Mutating an antibody Fv against biotin carboxyl carrier protein

The target was the biotin carboxyl carrier protein of Eubacterium acetyl-CoA carboxylase.

Target sequence: MGIDDIKNLIREVSQADIDTFEYEENNTRVYISKNSGGNNVSENISTEKNITKTDIADINMDNKEENINEKEIISPLVGTVYLAPGENEEPFVSVGDKIEKGQIVAIVEAMKLMNEIEADCSGTLKKICVKNGEAVEYAQSLFIIEE

Starting Fv, numbered sequentially along each chain: VH: EVQLQQSGAELVKPGASVKLSCTASGFSSGYSFTHWVKQRPEQGLEWIGRINAEDGDTKYDPKFQGKATITADTSSNTAYLQLSSLTSEDTAVYYCARKYGFKYWGQGTTLTVSS VL: DIVLTQSQKFMSTSVGDRVSVTCKASQNINFFLAWYQQKPGQSPKALIYSARRRQSGVPDRFTGSGSGTDFTLTISNVQSEDLAEYFCQQVGSGLLTFGGGTKLEIK

This is the structural model for those sequences.
């Protein structure tokens, strides 16, 4: 883990809506504590767990609630998610798009039946949490929308 | 504001080539697909093809292979439709469209092929 | 090739009526169908995507229905400004073909 990776981690942690952050991998442990302001860094952490403590100490994190105008669009069933009608085809939505409630944003295929996934809120698409063709679980986050 | 602005009307002779343009503004940086559609006078809509400007990948209806060439310039957010060996059958309005479900359409470019 | 057939080329109706425009696909296209309105002298306007979802700003008197091979665009309480040609389109994978169009006249 290089110094640039640590700088990016600090930036992400300072933007997250959490007060403390702790991560351990192999012989390395990362602990960050903050008193105010930031975005949610746990997104990055929940997917990889590759942050170290040895280079970072006493960094405070803001309460997430001030920045939580984000909503998740989740999978209502277990299956395979598709972000486009077919392989190498135009996707239903892209990051930065304005999304309207009721808009179709993905398909989850279960038992050879295609299930449309609707946005249950309106806003701007901030993140696509899954890859095309990925297996997804009930209630797994597929998209993050900023209202 | 999302907008697709197409180049102006063209009057050309049979056998010539023409290059029509479609410039996009207000779209998110992650979106790169542009479609081209032909509409002859008093006739329906025909999908010509599309380009993914991110990687240059194109797809055409077989009826337009050899006739149409779709290209893009990402630095100017502009897609192009080149039509070659023009005949009277190419006289039409040409539209560009973007987003799944062809949510956005350009204003159209009238091409007239006449001697 | 997927062929979309709009069997009604012309339709005539009156303000306040309910009219249905049909579109048949030559093979199963699930819900990957869009509907467009084109008023005289204008560019096409997106009405419906995914067979039944209205685009932003489209009045709720426009509804789409169907899946698989048989699709319908229904206009309830027809208004004089609904004078237009209506096209269906396959918007899934492969060749994104259009139906032949249905011209709606308002008496």
């Amino acid at each position: 883990m290089g110094i640039d990776d640590i700088k990016n981690l600090i930036r992400e942690v300072s933007q997250a809506d959490i007060d403390t952050f702790e991560y351990e991998e192999n012989n390395t442990r990362v602990y960050i504590s903050k008193n105010s302001g930031g975005n949610n860094v746990s997104e990055n952490i929940s997917t990889e767990k590759n942050i170290t403590k040895t280079d970072i100490a006493d960094i405070n994190m803001d309460n997430k609630e001030e920045n939580i105008n984000e909503k998740e669009i989740i999978s209502p069933l277990v299956g395979t998610v598709y972000l486009a009608p077919g392989e190498n085809e135009e996707p239903f939505v892209s990051v930065g798009d304005k999304i309207e409630k009721g808009q179709i944003v993905a398909i989850v295929e279960a038992m050879k039946l295609m299930n449309e996934i609707e946005a249950d809120c309106s806003g701007t698409l901030k993140k696509i949490c899954v890859k095309n063709g990925e297996a997804v679980e009930y209630a797994q986050s597929l998209f993050i929308i900023e209202e | 504001e999302v907008q697709l602005q197409q180049s102006g009307a063209e009057l050309v002779k049979p056998g010539a080539s023409v290059k029509l343009s479609c410039t996009a503004s207000g779209f998110s940086s992650g979106y790169s697909f542009t479609h081209w559609v032909k509409q002859r006078p008093e006739q329906g809509l025909e999908w010509i093809g599309r380009i993914n400007a991110e990687d240059g990948d194109t797809k055409y209806d077989p009826k337009f292979q050899g006739k149409a060439t779709i290209t893009a310039d990402t630095s100017s957010n502009t897609a192009y439709l080149q039509l070659s060996s023009l005949t009277s059958e190419d006289t039409a309005v040409y539209y560009c469209a973007r987003k799944y479900g062809f949510k956005y359409w350009g204003q159209g470019t009238t091409l007239t092929v006449s001697s | 090739d997927i062929v979309l057939t709009q069997s009604q080329k012309f339709m005539s109706t009156s303000v306040g009526d309910r009219v249905s425009v049909t579109c048949k696909a030559s093979q199963n296209i699930n819900f990957f169908l869009a509907w467009y309105q084109q008023k005289p002298g204008q560019s096409p306007k997106a009405l419906i995507y995914s067979a039944r979802r209205r685009q932003s700003g489209v009045p709720d008197r426009f509804t789409g229905s169907g899946s698989g091979t048989d699709f319908t665009l229904t206009i309830s309480n027809v208004q004089s400004e609904d004078l237009a040609e209506y096209f269906c389109q396959q918007v899934g994978s492969g060749l994104l073909t259009f139906g032949g169009g249905t011209k709606l006249e308002i008496k």

All structures and binding outcomes here were predictions, with no experimental measurement behind them.

1. The first design put valine in place of heavy Tyr100 and leucine in place of light Phe32. The predicted outcome was a large decline in binding. Tyr100 had packed against target Pro85 and Phe92 while its backbone hydrogen-bonded to Glu90; valine kept the packing but lost the bond. Phe32 had covered target Pro85, Phe92, Ile107 and Met114, whereas leucine reached only Pro85. The pose shifted, perhaps because smaller side chains underfilled this hydrophobic patch, and the starting Fv remained the parent.

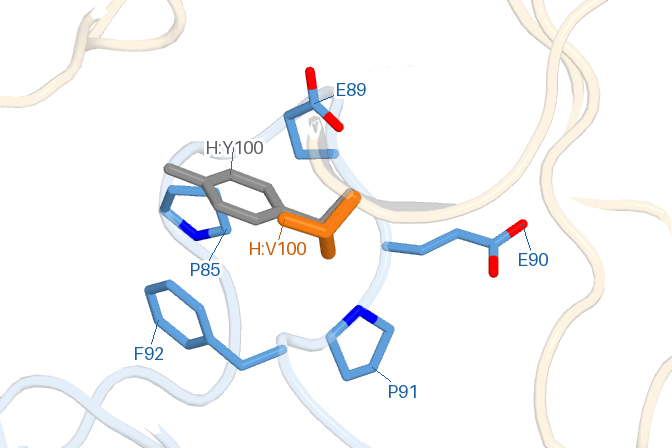
Valine in place of heavy Tyr100 near target Pro85, Glu90 and Phe92, with the old side chain gray, the new one orange and target residues blue. Here and below, any dashes link polar atoms that lie close in one sampled model; the discussion ignores those that don't recur across predictions.

2. With tyrosine in place of light Asn30 and arginine in place of light Tyr49, predicted affinity turned out much lower. Asn30 had only grazed target Met114, but the framework residue Tyr49 had lain against target Gln103 and Ile104 and hydrogen-bonded to the Ile104 backbone. The mutant could not be placed reliably, so its contacts offered no explanation.

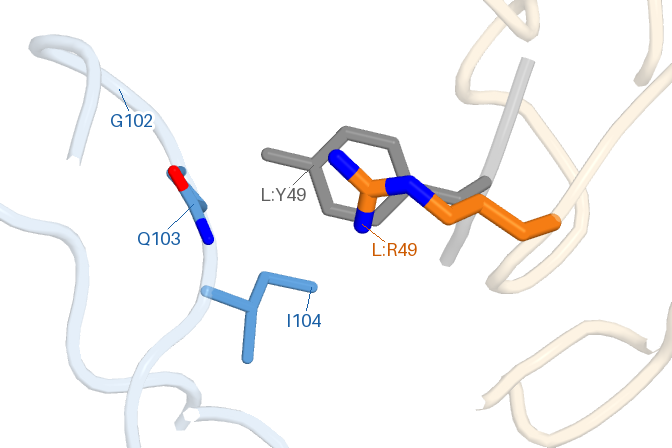
Arginine in place of light Tyr49, with target Gly102, Gln103 and Ile104.

3. Asparagine in place of heavy Tyr31 and methionine in place of heavy Tyr100 produced looser modelled binding than the parent. In CDR-H1, Asn31 made a backbone hydrogen bond to target Ser94 but gave up the tyrosine's bond to Glu90. Met100 lost target Phe92 and its own backbone bond to Glu90. Either mutation could have been responsible.

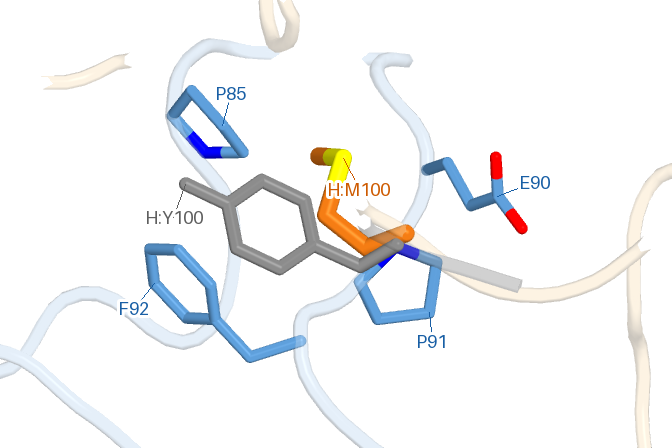
Methionine in place of heavy Tyr100, with target Pro85, Glu90 and Phe92.

4. A single mutation put histidine in place of light Arg53, and the predicted outcome was an improvement. In CDR-L2, arginine had packed on target Ile104 and formed salt bridges with Glu116 and Glu118. Histidine kept only the packing, so the contacts did not explain the gain, although exposed salt bridges often barely repay the cost of desolvating them. This design became the parent.

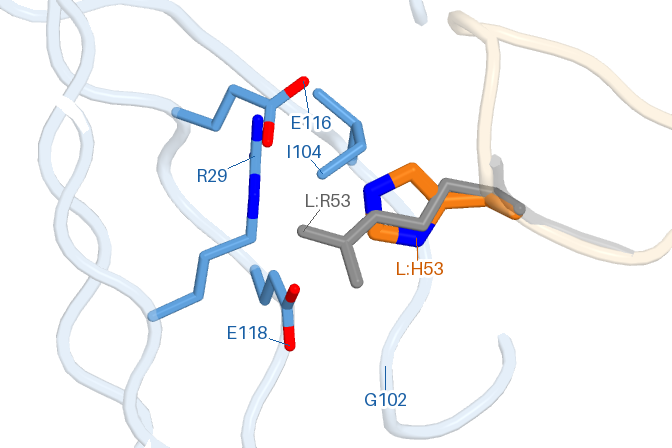
Histidine in place of light Arg53, with target Ile104, Glu116 and Glu118.

5. Computed affinity with glutamine in place of heavy Tyr100 turned out far lower. Glutamine still touched target Pro85 and Phe92, but the backbone bond to Glu90 went, the pose moved, and light Phe32 came away from target Phe92. As the only mutation, it showed how much this CDR-H3 position mattered. A flexible amide probably braced the site less well than tyrosine.

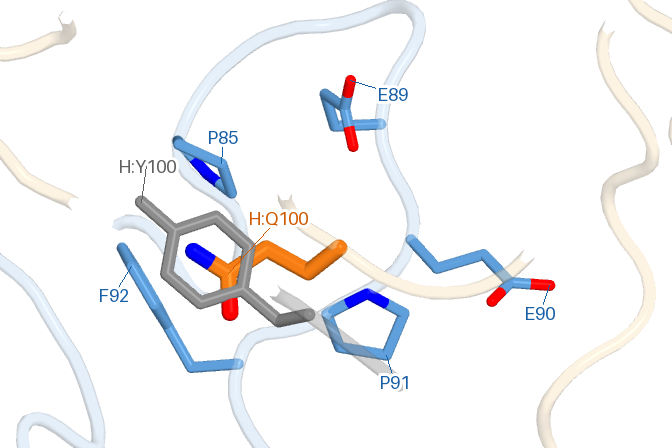
Glutamine in place of heavy Tyr100, with target Pro85, Glu90 and Phe92.

6. Asparagine in place of heavy His35 and phenylalanine in place of heavy Tyr100 gave much looser predicted binding. His35 had hydrogen-bonded to target Glu90, whereas the shorter asparagine made no lasting contact. Phe100 preserved the packing on target Pro85 and Phe92 but not the backbone bond to Glu90, and the Fv shifted. Weakening the hold on Glu90 was a plausible cause, though neither mutation was isolated.

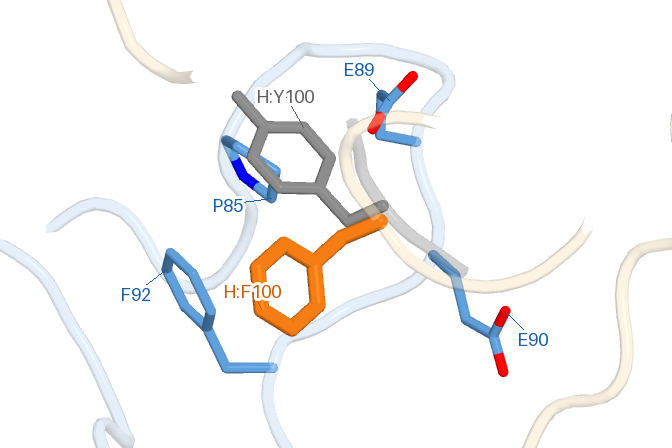
Phenylalanine in place of heavy Tyr100, with target Pro85, Glu90 and Phe92.

7. This design had histidine in place of heavy Tyr31 and tyrosine in place of heavy Lys59. The modelled outcome was a decline. His31 stayed against target Ser94 but no longer reached Glu90. In CDR-H2, Tyr59 exchanged the lysine's salt bridge with target Glu89 for packing on Asn88, and light Gly94 also let go of Glu89. The acidic target loop seemed to need its polar partners.

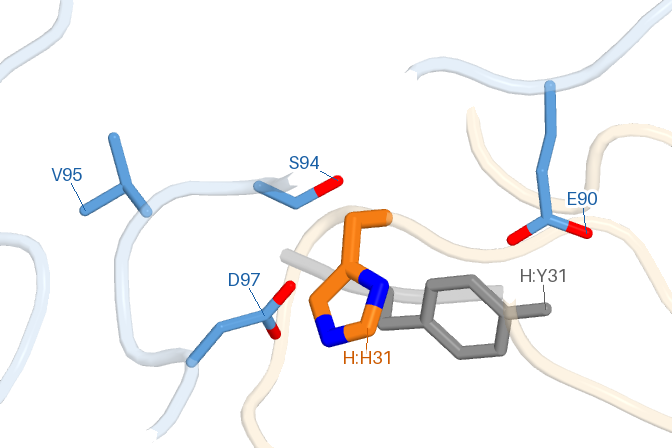
Histidine in place of heavy Tyr31, with target Glu90, Ser94 and Asp97.

8. With serine in place of light Phe32, expected affinity fell sharply. The parent's CDR-L1 ring had rested on target Pro85 and Phe92, while serine scarcely reached Pro85. The pose changed, and light Ser93 left target Glu89. This lone mutation suggested that the patch needed a large nonpolar side chain.

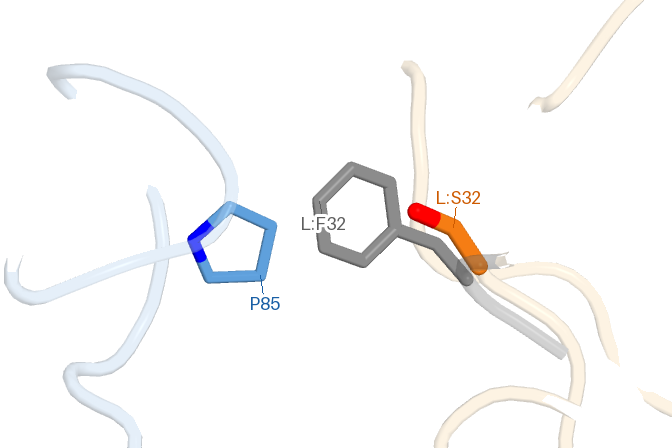
Serine in place of light Phe32, with target Pro85.

9. Threonine in place of light Arg52 and arginine in place of light Gly94 produced far looser computed binding. In this parent, Arg52 had lain against the like-charged target Arg29; threonine had no persistent contact. In CDR-L3, Arg94 lost the glycine's backbone hydrogen bond to target Glu89 and only brushed that residue as the pose shifted. A bulky side chain may not have fitted there, whatever its charge, but the two effects were not separated.

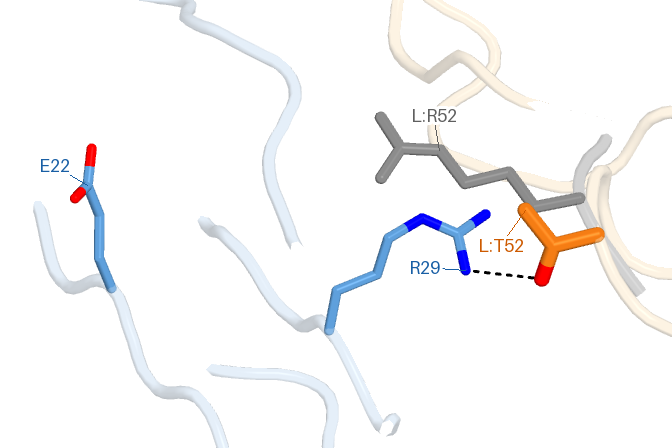
Threonine in place of light Arg52, with target Glu22 and Arg29.

10. Tyrosine went in place of light Asn30 and arginine in place of light His53. The predicted outcome was a steep decline. Tyr30, like asparagine, only skimmed target Met114. Arg53 regained its salt bridges with target Glu116 and Glu118, while light Tyr49 lost its bond to the target Ile104 backbone. The direction agreed with design 4, though Tyr30 may have contributed.

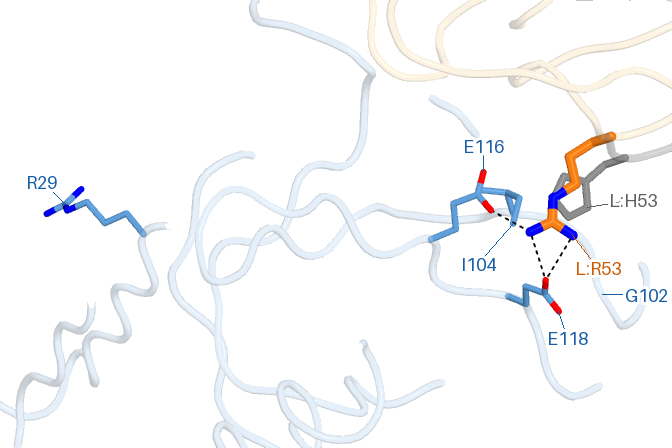
Arginine in place of light His53, with target Ile104, Glu116 and Glu118.

11. Modelled affinity with histidine in place of heavy Tyr31 and lysine in place of light Asn28 turned out lower. His31 packed on target Ser94 and hydrogen-bonded to Asp97, but again lost Glu90. Neither residue at light position 28 engaged the target steadily, which made the missing tyrosine the likelier cause.

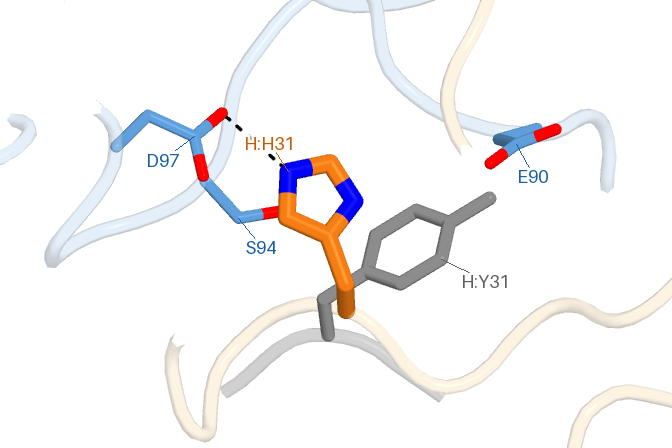
Histidine in place of heavy Tyr31, with target Glu90, Ser94 and Asp97.

12. Lysine in place of heavy His35 and glutamate in place of light Phe32 gave much weaker predicted binding. Lys35 replaced the hydrogen bond to target Glu90 with salt bridges to Glu89 and Glu90, but the Fv moved, and heavy Lys59, light Ser93 and light Gly94 all lost Glu89. Glu32 kept target Pro85 but lost Phe92, and a carboxylate probably suited that hydrophobic surface poorly.

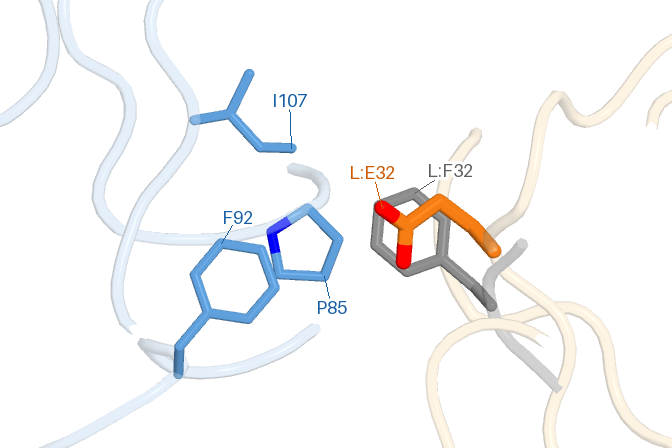
Glutamate in place of light Phe32, with target Pro85, Phe92 and Ile107.

13. The mutations here were tyrosine in place of heavy Phe33 and glycine in place of light Ser50. Predicted binding was essentially unchanged. Tyr33 still stacked against target Glu90 and Pro91, though no longer Glu89, and light position 50 stayed marginal beside target Glu116. Elsewhere, light Arg52 and His53 picked up target Glu118 while heavy Lys99 lost its backbone bond to target Glu90, changes that may have cancelled. The parent was retained.

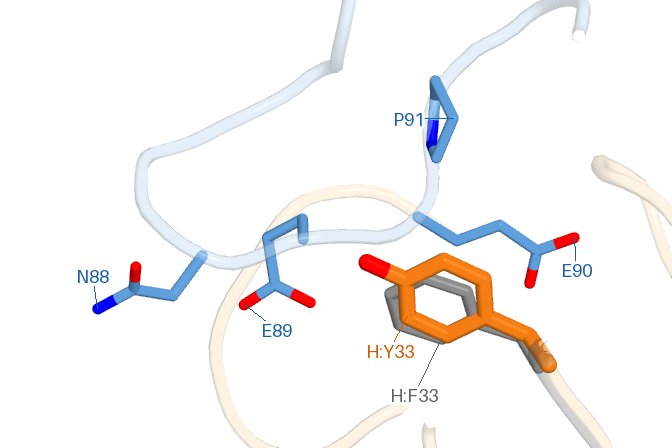
Tyrosine in place of heavy Phe33, with target Glu89, Glu90 and Pro91.

14. With tryptophan in place of heavy Phe33 and methionine in place of light Phe31, computed affinity turned out higher. Trp33 covered the same target residues, Glu89, Glu90 and Pro91, with a broader ring. Met31 kept the packing on target Ile107 and Glu116 and added Met114. Either could have improved the fit, and both passed into the new parent.

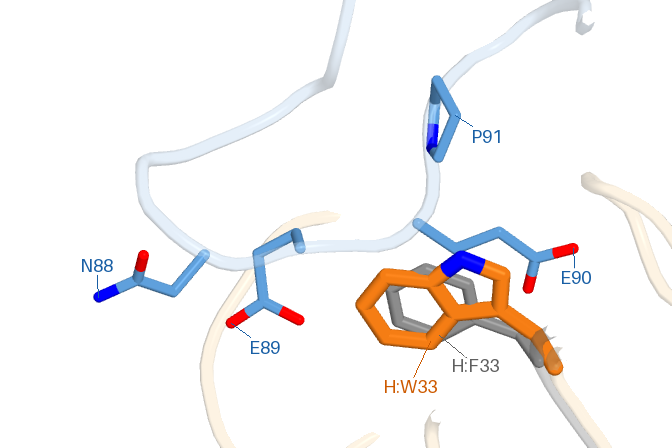
Tryptophan in place of heavy Phe33, with target Glu89, Glu90 and Pro91.

15. Tyrosine in place of light Asn30 and isoleucine in place of light Val91 produced tighter predicted binding than the parent. Before and after, position 30 only grazed target Met114 and position 91 only grazed target Pro85, so the contacts left the gain unexplained. Tyr30 had also appeared in designs 2 and 10, and its own effect remained uncertain. Both mutations were carried forward.

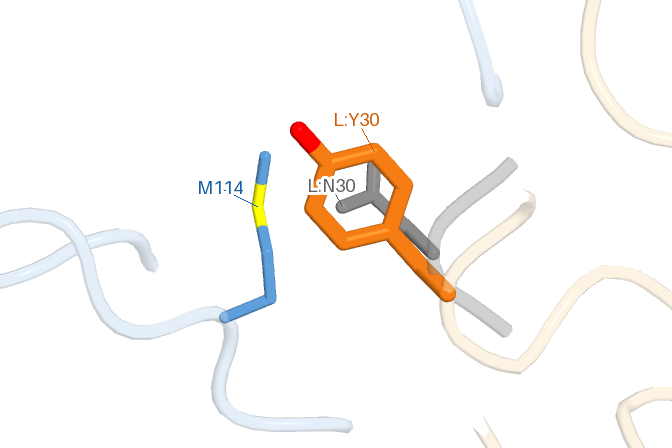
Tyrosine in place of light Asn30, with target Met114.

16. Serine went in place of heavy Arg50 and aspartate in place of light Ser56. The modelled outcome was a decline. Arg50 had hydrogen-bonded to the backbone of target Asn88, a contact that serine did not maintain. Light Ser56 had hydrogen-bonded to target Glu100, and aspartate set a negative charge against that carboxylate instead. Both changes were plausibly costly.

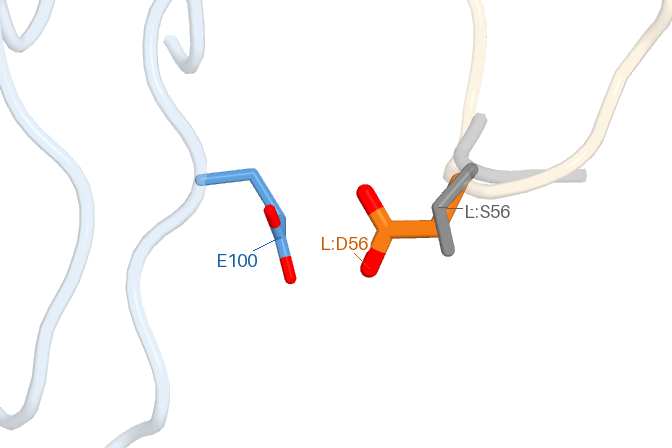
Aspartate in place of light Ser56, with target Glu100.

Design 15 was the best overall, with a confidently modelled interface and predicted binding far stronger than at the start. It carried heavy Trp33 and light Tyr30, Met31, His53 and Ile91.

Final sequence: VH: EVQLQQSGAELVKPGASVKLSCTASGFSSGYSWTHWVKQRPEQGLEWIGRINAEDGDTKYDPKFQGKATITADTSSNTAYLQLSSLTSEDTAVYYCARKYGFKYWGQGTTLTVSS VL: DIVLTQSQKFMSTSVGDRVSVTCKASQNIYMFLAWYQQKPGQSPKALIYSARHRQSGVPDRFTGSGSGTDFTLTISNVQSEDLAEYFCQQIGSGLLTFGGGTKLEIK

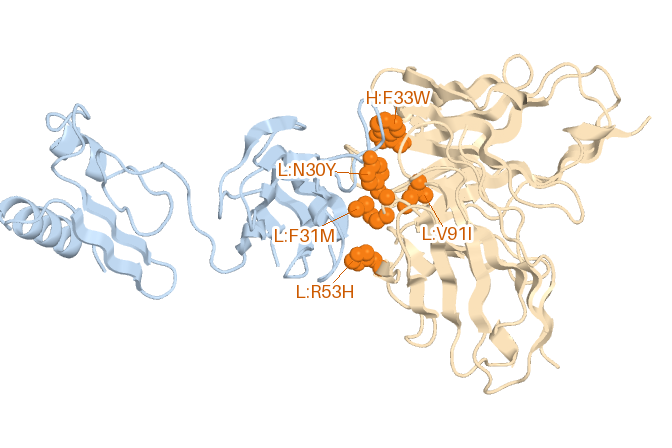
The final complex, with the target pale blue, the Fv pale orange and the mutated side chains as orange spheres.

The predictions favored aromatic cover for target Pro85 and Phe92, supplied by heavy Tyr100 and light Phe32, the positions with the clearest evidence. They also favored keeping polar partners for the target loop from Asn88 to Glu90: heavy Tyr31, His35 and the Tyr100 backbone for Glu90, heavy Lys59 and the light Gly94 backbone for Glu89, and heavy Arg50 for the Asn88 backbone. A broad ring at heavy position 33 lay over this loop and Pro91, and heavy Lys99 paired with target Asp97.

On the light-chain side, the best model had Met31 against target Met114, Tyr49 against Ile104, Arg52 paired with Glu116, and the small hydrogen-bond donor Ser56 beside Glu100. Histidine was preferred to arginine at light position 53, even with acidic target residues nearby. The predictions argued against replacing heavy Tyr100, putting small or charged residues at light position 32, or giving up bonds to target Glu90. Paired mutations more tentatively counted against bulk at light position 94 and an acid facing target Glu100. Extra salt bridges alone did not ensure tighter predicted binding.